Designing a minibinder for a TonB family protein from Flavobacteriaceae

Target sequence: MKKLLVITCFLLGGMGFANAQQTSPVWPGCEDAEDVKKCFNQKLSQHVRENYEYPKNAAGEYVRGKVTISFQIDENGKVLVNSVEGAKPKVNQAAKEMILKIPEMEPGTLNGEPDARNFTVPFNF

Starting binder sequence: SVESYKNQIISILNRLYKVAAPQAKKLIKKIIEQVRNAKKVEDLKKALKLLRELLKEVKKYGGKVAQDEVEDAIVAAKMAIKDAEQ

Modelled complex:
């Protein structure tokens, strides 16, 4: 068992070096959080609730729909939108505008160097 | 992506074309070709200008469903332009 575990660890060495040397982006207000990643997700959920504005159609009715946004917090801590996929252009635009309001933050790191972090989030608005 | 938004514009305009009056059909066809042939940001901006002209016509004579469709095409064009500028 110990010999097999040692051999497995060496054979998987490329997988073992990254876990202790990554940090997550730090959303403003999460600087002292015990779990920065959990705090980030809570802040993102709050951000969506506070900043998403339901668009209206020509009849004055709210437009709802599903949209999936891929975005990153880049090496400078700034949000960039990678893609917006959804059937309803008004929902796509509203969701992109909301994501672009994500505040600049301390970036994530890999081995102590700033590193982009990518997110893909499905929304049902 | 620019191509995804171009496809949305074309899909919308194909639906409108089927029910449009003759002079609107000419404008719609012109916009479809402008979007299909768009290779750079300026081509997309020209398409957006034509979509706004179409919106003015639809506001005068069309119902709210047609108005909403043209507005959706305009939103998709704006998103395509922004992606192309990045």
């Amino acid at each position: 068992m110990k010999k097999l575990l040692v051999i497995t660890c060496f054979l998987l060495g490329g997988m073992g070096f990254a876990n202790a040397q990554q940090t997550s982006p730090v959303w403003p207000g999460c600087e002292d959080a015990e779990d920065v990643k959990k705090c980030f997700n809570q802040k993102l959920s709050q951000h969506v609730r506070e900043n998403y504005e339901y668009p209206k159609n020509a009849a004055g009715e709210y437009v709802r729909g599903k949209v999936t946004i891929s975005f990153q917090i880049d090496e400078n801590g700034k949000v960039l939108v990678n893609s917006v996929e959804g059937a309803k252009p008004k929902v796509n635009q509203a969701a992109k505008e909301m994501i672009l309001k994500i505040p600049e933050m301390e970036p994530g790191t890999l081995n102590g160097e700033p590193d982009a972090r990518n997110f893909t989030v499905p929304f049902n608005f | 992506s620019v191509e995804s938004y171009k496809n949305q514009i074309i899909s919308i305009l194909n639906r409108l074309y089927k029910v449009a009056a003759p002079q609107a059909k000419k404008l719609i066809k012109k916009i479809i070709e402008q979007v299909r042939n768009a290779k750079k940001v300026e081509d997309l901006k020209k398409a957006l200008k034509l979509l706004r002209e179409l919106l003015k016509e639809v506001k005068k004579y069309g119902g709210k469903v047609a108005q909403d469709e043209v507005e959706d095409a305009i939103v998709a064009a704006k998103m395509a332009i922004k992606d192309a500028e990045q």

All structures and binding changes described here are computational predictions, not experimental observations.

1. Q: The binder's N7, in helix 1, has no steady contact with the target. Is N to R at position 7 favourable for binding? A: Yes, it is predicted to be favourable. R7 makes no lasting contact either, so the contacts do not explain the gain. This candidate becomes the parent sequence, the best design so far, on which replacements are made.

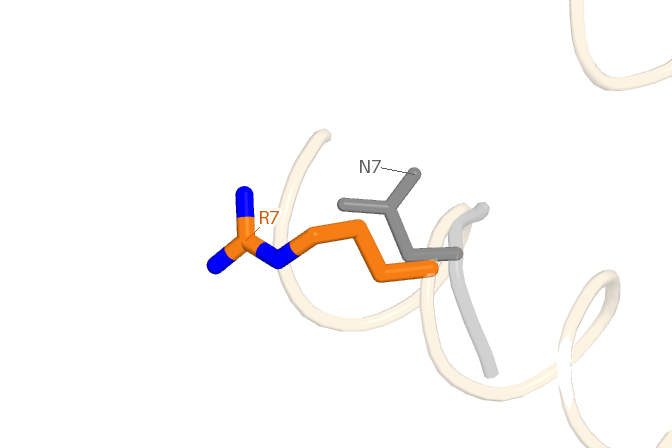
N to R at position 7, old side chain gray and new orange, with no target residue (otherwise blue) near enough to draw. Throughout, dashed lines are the polar contacts of just the one model drawn; the text counts only contacts that most of the models share.

2. Q: The binder's S4, in helix 1, grazes target E85. Where does S to K at position 4 stand relative to the parent sequence? A: Far behind in predicted binding, and it is dropped. The candidate cannot be placed confidently on the target, so no contacts explain why lysine fares poorly near an acid.

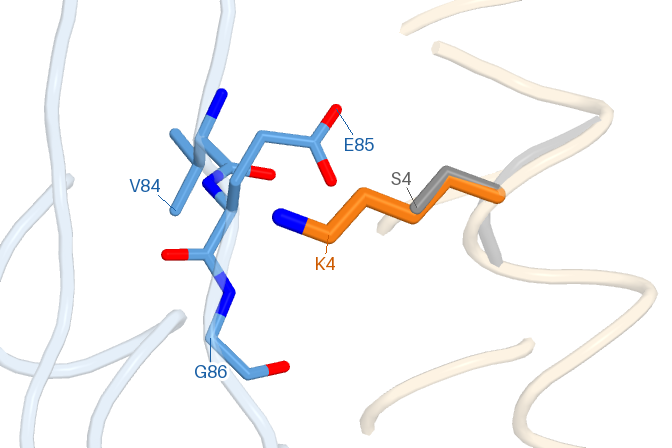
S to K at position 4, overlaid on the parent's pose beside target V84, E85 and G86.

3. Q: The binder's D72, in helix 4, rests against target P89 and forms a salt bridge with K90. Would D to E at position 72 tighten or loosen the grip? A: Loosen it greatly, the prediction says, so D72 stays. No reliable pose emerges. Glutamate keeps the charge but adds a carbon, suggesting that reach matters here.

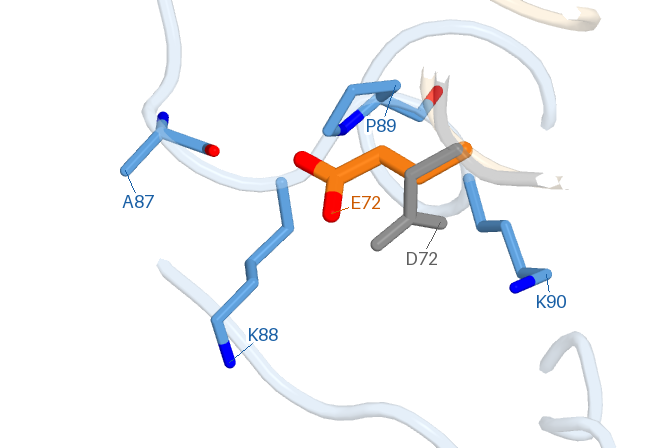
D to E at position 72, overlaid on the parent's pose beside target P89 and K90.

4. Q: The binder's S4 and Y5 lightly touch target E85 and V84, respectively. Is binding lost with S to R at position 4 plus Y to L at position 5? A: Yes, predicted binding declines sharply, and neither is kept. R4 packs and forms a salt bridge with target E85, L5 has no steady contact, and binder M79 leaves target K96. The new charge pair apparently cannot offset the losses, though neither replacement can be blamed alone.

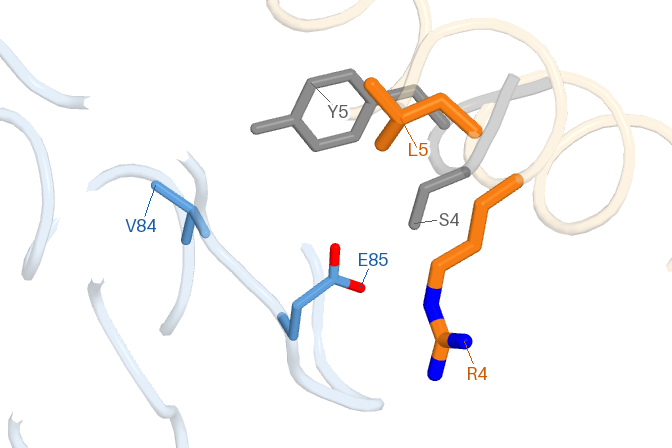
S to R at position 4 and Y to L at position 5, with target V84 and E85.

5. Q: The binder's D72 meets target P89 and pairs with K90. Is D to I at position 72 a favourable change? A: No, it is computed to be very unfavourable and is discarded. The pose is uncertain. Isoleucine might suit a proline ring, but it offers lysine no opposite charge.

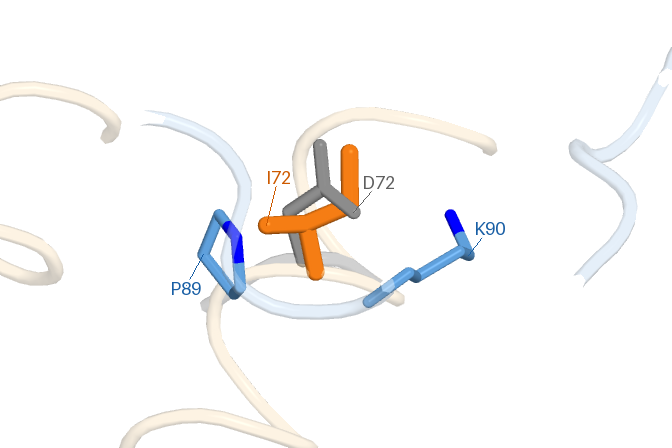
D to I at position 72, overlaid on the parent's pose beside target P89 and K90.

6. Q: Where does D to F at position 72, replacing that same partner of target P89 and K90, leave the binder? A: Far behind the parent sequence in predicted binding, so D72 remains. Again there is no trustworthy pose. With a longer acid and two hydrophobic residues all faring badly, the site probably needs both short reach and negative charge.

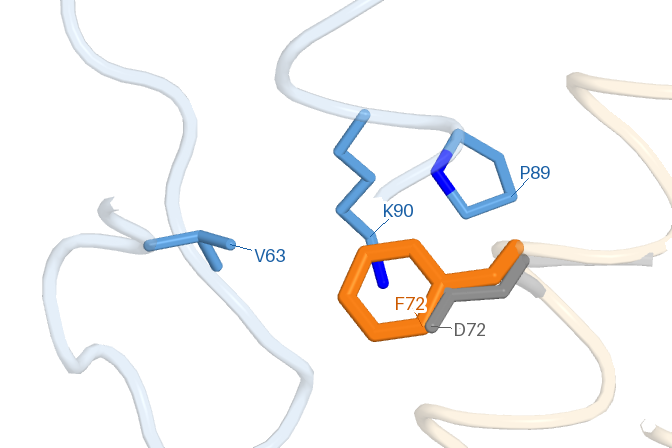
D to F at position 72, overlaid on the parent's pose beside target V63, P89 and K90.

7. Q: The binder's A76, in helix 4, lies against target P89. Would A to L at position 76 tighten or loosen the grip? A: The modelled grip loosens greatly, and A76 stays. No convincing complex forms, perhaps because leucine is too bulky for a space that fits alanine's methyl group.

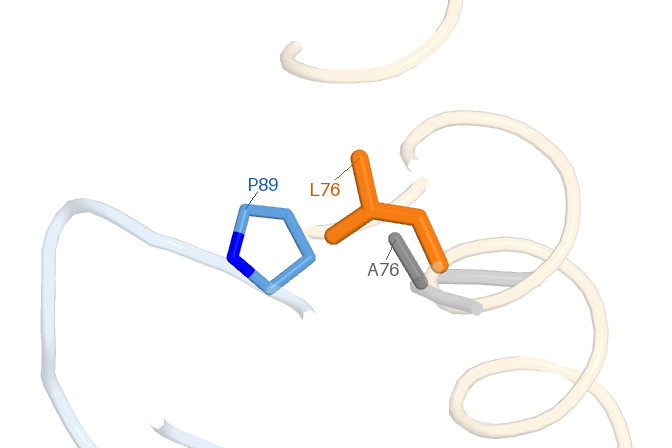
A to L at position 76, with target P89.

8. Q: In helix 4, the binder's D68 touches target N57 and forms a salt bridge with K90, while binder A76 meets target P89. Is binding lost with D to I at position 68 plus A to S at position 76? A: Yes, predicted binding falls steeply, and both are dropped. The pose is unresolved. Removing a charge pair or putting a hydroxyl against proline could each be responsible.

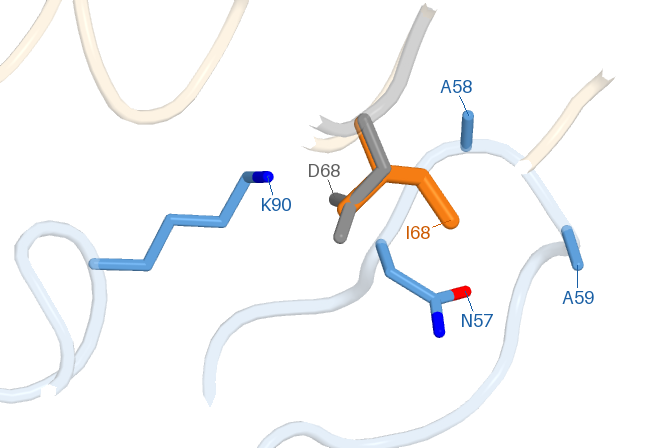
D to I at position 68, overlaid on the parent's pose beside target N57, A58 and K90.

9. Q: The binder's D83, late in helix 4, forms a salt bridge with target K96. Is D to E at position 83 favourable? A: No, the prediction is strongly unfavourable, so D83 stays. The candidate finds no dependable placement despite keeping its charge, which suggests that side-chain geometry matters too.

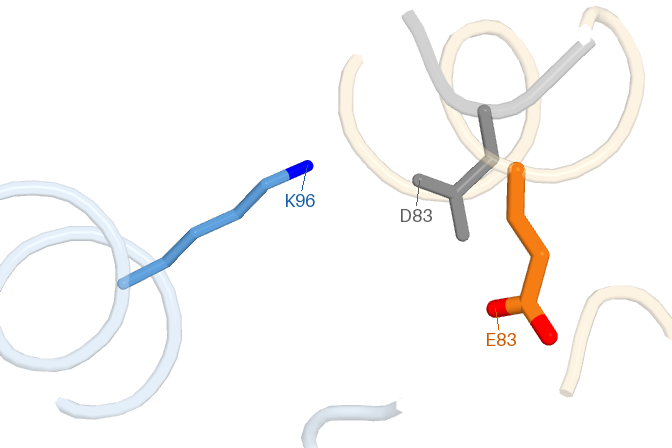
D to E at position 83, with target K96.

10. Q: The binder's D68 contacts target N57 and K90, and its M79, also in helix 4, lies across target N92, Q93 and K96. Where does D to Q at position 68 plus M to S at position 79 stand? A: Far behind the parent sequence in predicted binding, and it is set aside. Its placement is uncertain. The lost charge, the reduced packing surface or both may be the cause.

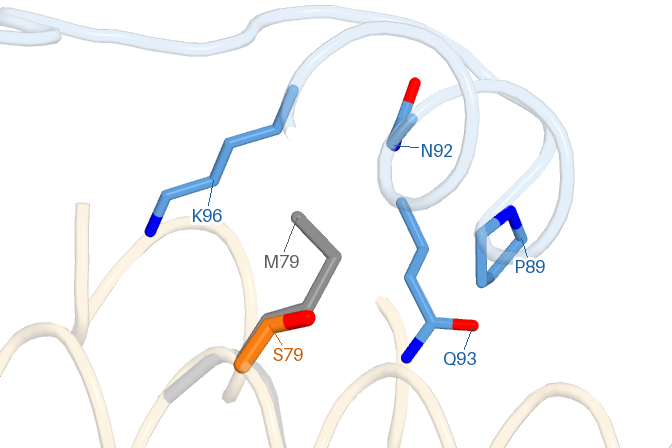
M to S at position 79, overlaid on the parent's pose beside target P89, N92, Q93 and K96.

11. Q: The binder's D83 pairs with target K96. Would D to N at position 83 tighten or loosen the grip? A: It is expected to loosen it greatly and is not kept. No reliable pose results. Asparagine preserves size without charge, as glutamate preserves charge without size, so this position seems to need both.

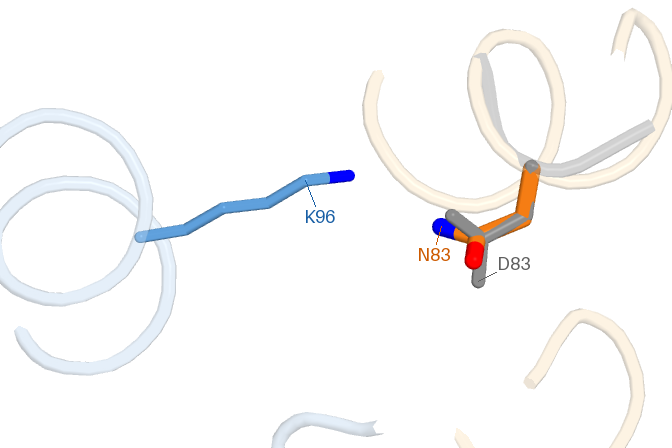
D to N at position 83, overlaid on the parent's pose beside target K96.

12. Q: The binder's E71, in helix 4, forms a salt bridge with target K90. Is binding lost with E to L at position 71? A: Yes, computed binding drops sharply, so E71 stays. The candidate cannot be positioned with confidence. Leucine probably disrupts the acidic cluster that binder D68, E71 and D72 form around that lysine.

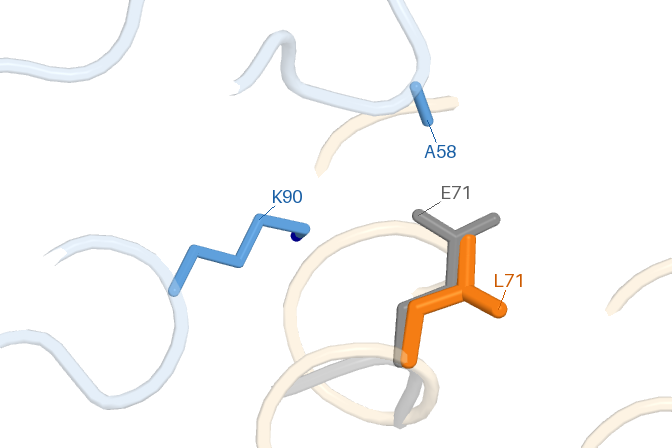
E to L at position 71, overlaid on the parent's pose beside target A58 and K90.

13. Q: The binder's K82, in helix 4, has no lasting target contact. Is K to E at position 82 favourable? A: Yes, it is predicted to be favourable and joins the parent sequence. E82 forms a salt bridge with target K96, while binder D83 loses its own in this model. Reversing the charge plausibly turns repulsion near K96 into attraction.

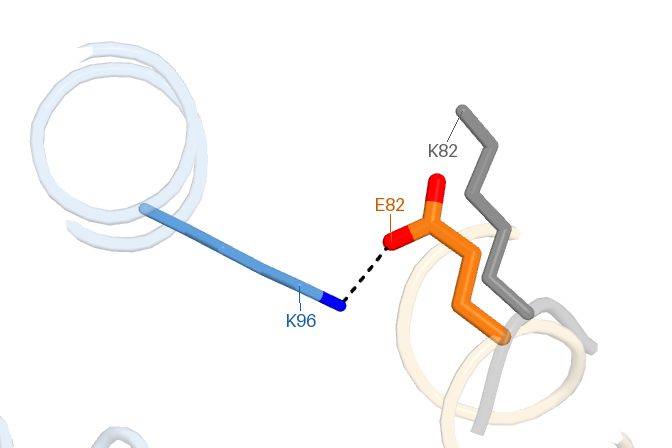
K to E at position 82, with target K96.

14. Q: The binder's Y5 brushes target V84, and its D68 touches target N57 and holds K90 by a salt bridge and a backbone hydrogen bond. Where does Y to A at position 5 plus D to Q at position 68 stand? A: Far behind the parent sequence in predicted binding, and both are dropped. No credible pose emerges. Losing the acid is a plausible cause, but removing the tyrosine ring may also matter.

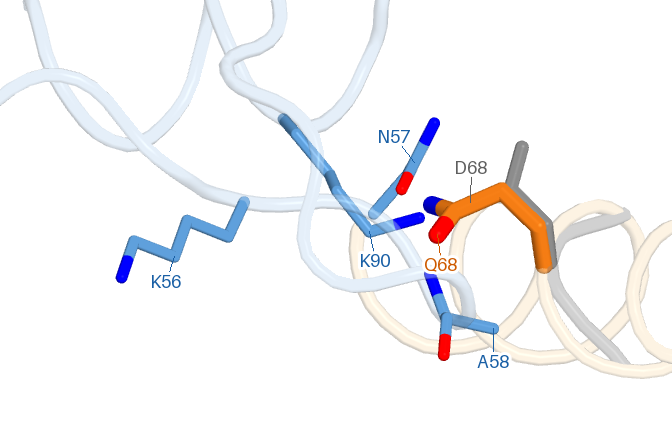
D to Q at position 68, overlaid on the parent's pose beside target N57, A58 and K90.

15. Q: The binder's Q23, in helix 2, and V65, in helix 4, make no steady target contact. Would Q to R at position 23 plus V to S at position 65 tighten or loosen the grip? A: Tighten it, by prediction, and both enter the parent sequence. Neither new residue engages the target, and binder D68 loses its backbone hydrogen bond to target K90. The contacts explain neither the gain nor which replacement brings it.

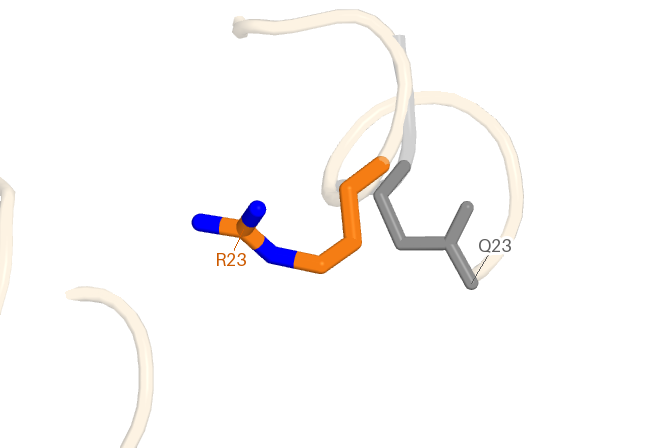
Q to R at position 23 and V to S at position 65, with no target residue near enough to draw.

16. Q: The binder's Y5 grazes target V84. Its D68 now packs against target N57 and A58, hydrogen-bonds to the A58 backbone and pairs with K90. Is binding lost with Y to E at position 5 plus D to L at position 68? A: Yes, predicted binding declines greatly, and neither is kept. E5 has no steady contact, and L68 retains the packing but neither polar bond. Binder S4 gains a hydrogen bond to target E85, but binder K64 and Q67 leave target A58, and binder M79 leaves target V84. Packing alone seems insufficient at position 68, although E5 may share the blame.

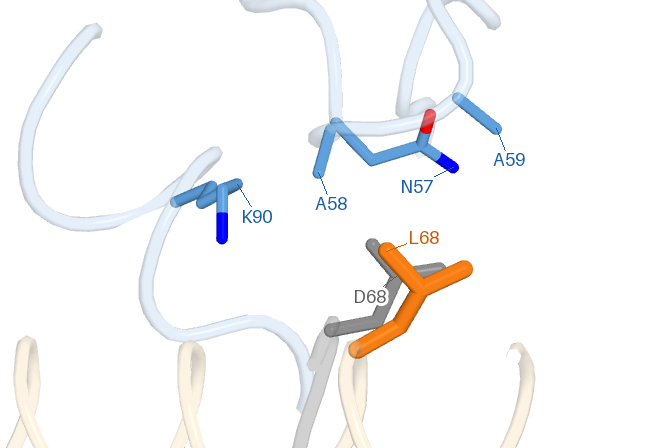
D to L at position 68, with target N57, A58, A59 and K90.

17. Q: The binder's K78, in helix 4, only just reaches target Q93. Is K to E at position 78 favourable? A: No, it is predicted to be unfavourable, so K78 stays. E78 gains a hydrogen bond to target Q93, so the contacts do not account for the decline.

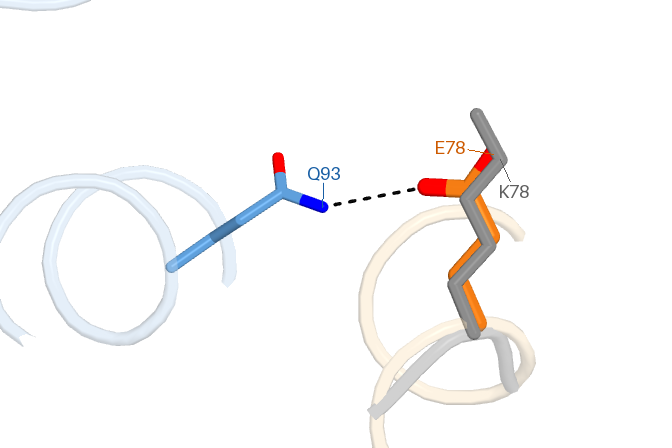
K to E at position 78, with target Q93.

18. Q: The binder's E33, in helix 2, has no persistent target contact. Where does E to K at position 33 stand? A: About level with the parent sequence in predicted binding, and it is not carried forward. K33 also stays off the target, which likely explains the tie. Binder Q86 gains a hydrogen bond to the backbone of target V81, without evident benefit.

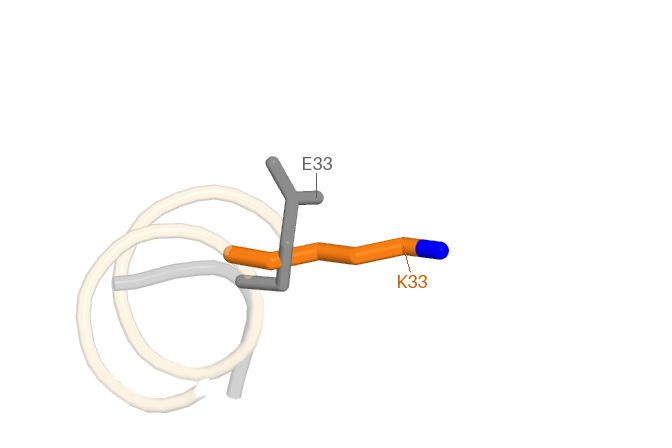
E to K at position 33, with no target residue near enough to draw.

The best design is candidate 15, which carries N to R at position 7, Q to R at position 23, V to S at position 65 and K to E at position 82. It is predicted to bind far better than the starting design, with a confidently modelled interface.

Final sequence: SVESYKRQIISILNRLYKVAAPRAKKLIKKIIEQVRNAKKVEDLKKALKLLRELLKEVKKYGGKSAQDEVEDAIVAAKMAIEDAEQ

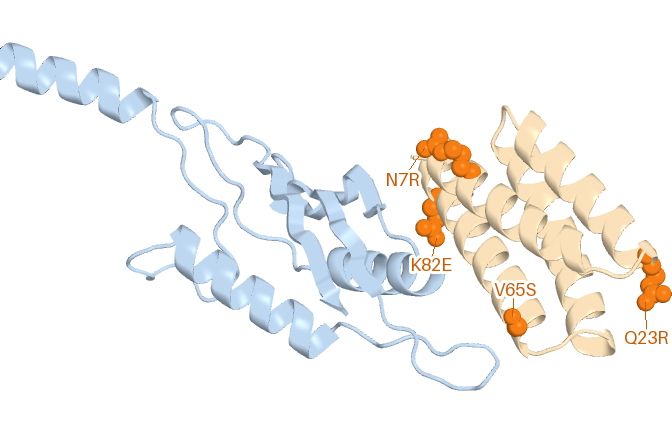
The final complex, with the target pale blue, the binder pale orange and side chains that differ from the start as orange spheres.

The predictions favour a binder whose helix 4 presents acids to the target's K90 and K96, with nonpolar packing in between. Binder D68, E71 and D72 surround target K90, while binder E82 and D83 both pair with target K96 in the final model. Positions 72 and 83 appear to need aspartate specifically, since even glutamate fares badly. The case for aspartate at position 68 is consistent but less direct, because it is never replaced alone.

Between the acids, the predictions favour a small residue at binder position 76, against target P89. Binder V75 covers target P89, K90 and Q93, and the long M79 spans target V84, N92, Q93 and K96. At the edges, binder K64 and Q67 rest on target A58, and binder Q8 hydrogen-bonds to the backbone of target G86. Apart from A76, none of these is tested on its own.

The predictions argue against removing the interface acids, lengthening D72 or D83, adding bulk at position 76 or putting an acid at position 78. Every candidate altering binder position 4 or 5 also fares badly, even one that gains a salt bridge. They favour keeping the central contacts intact and seeking gains at positions not yet in steady contact with the target, such as an added acid within reach of target K96.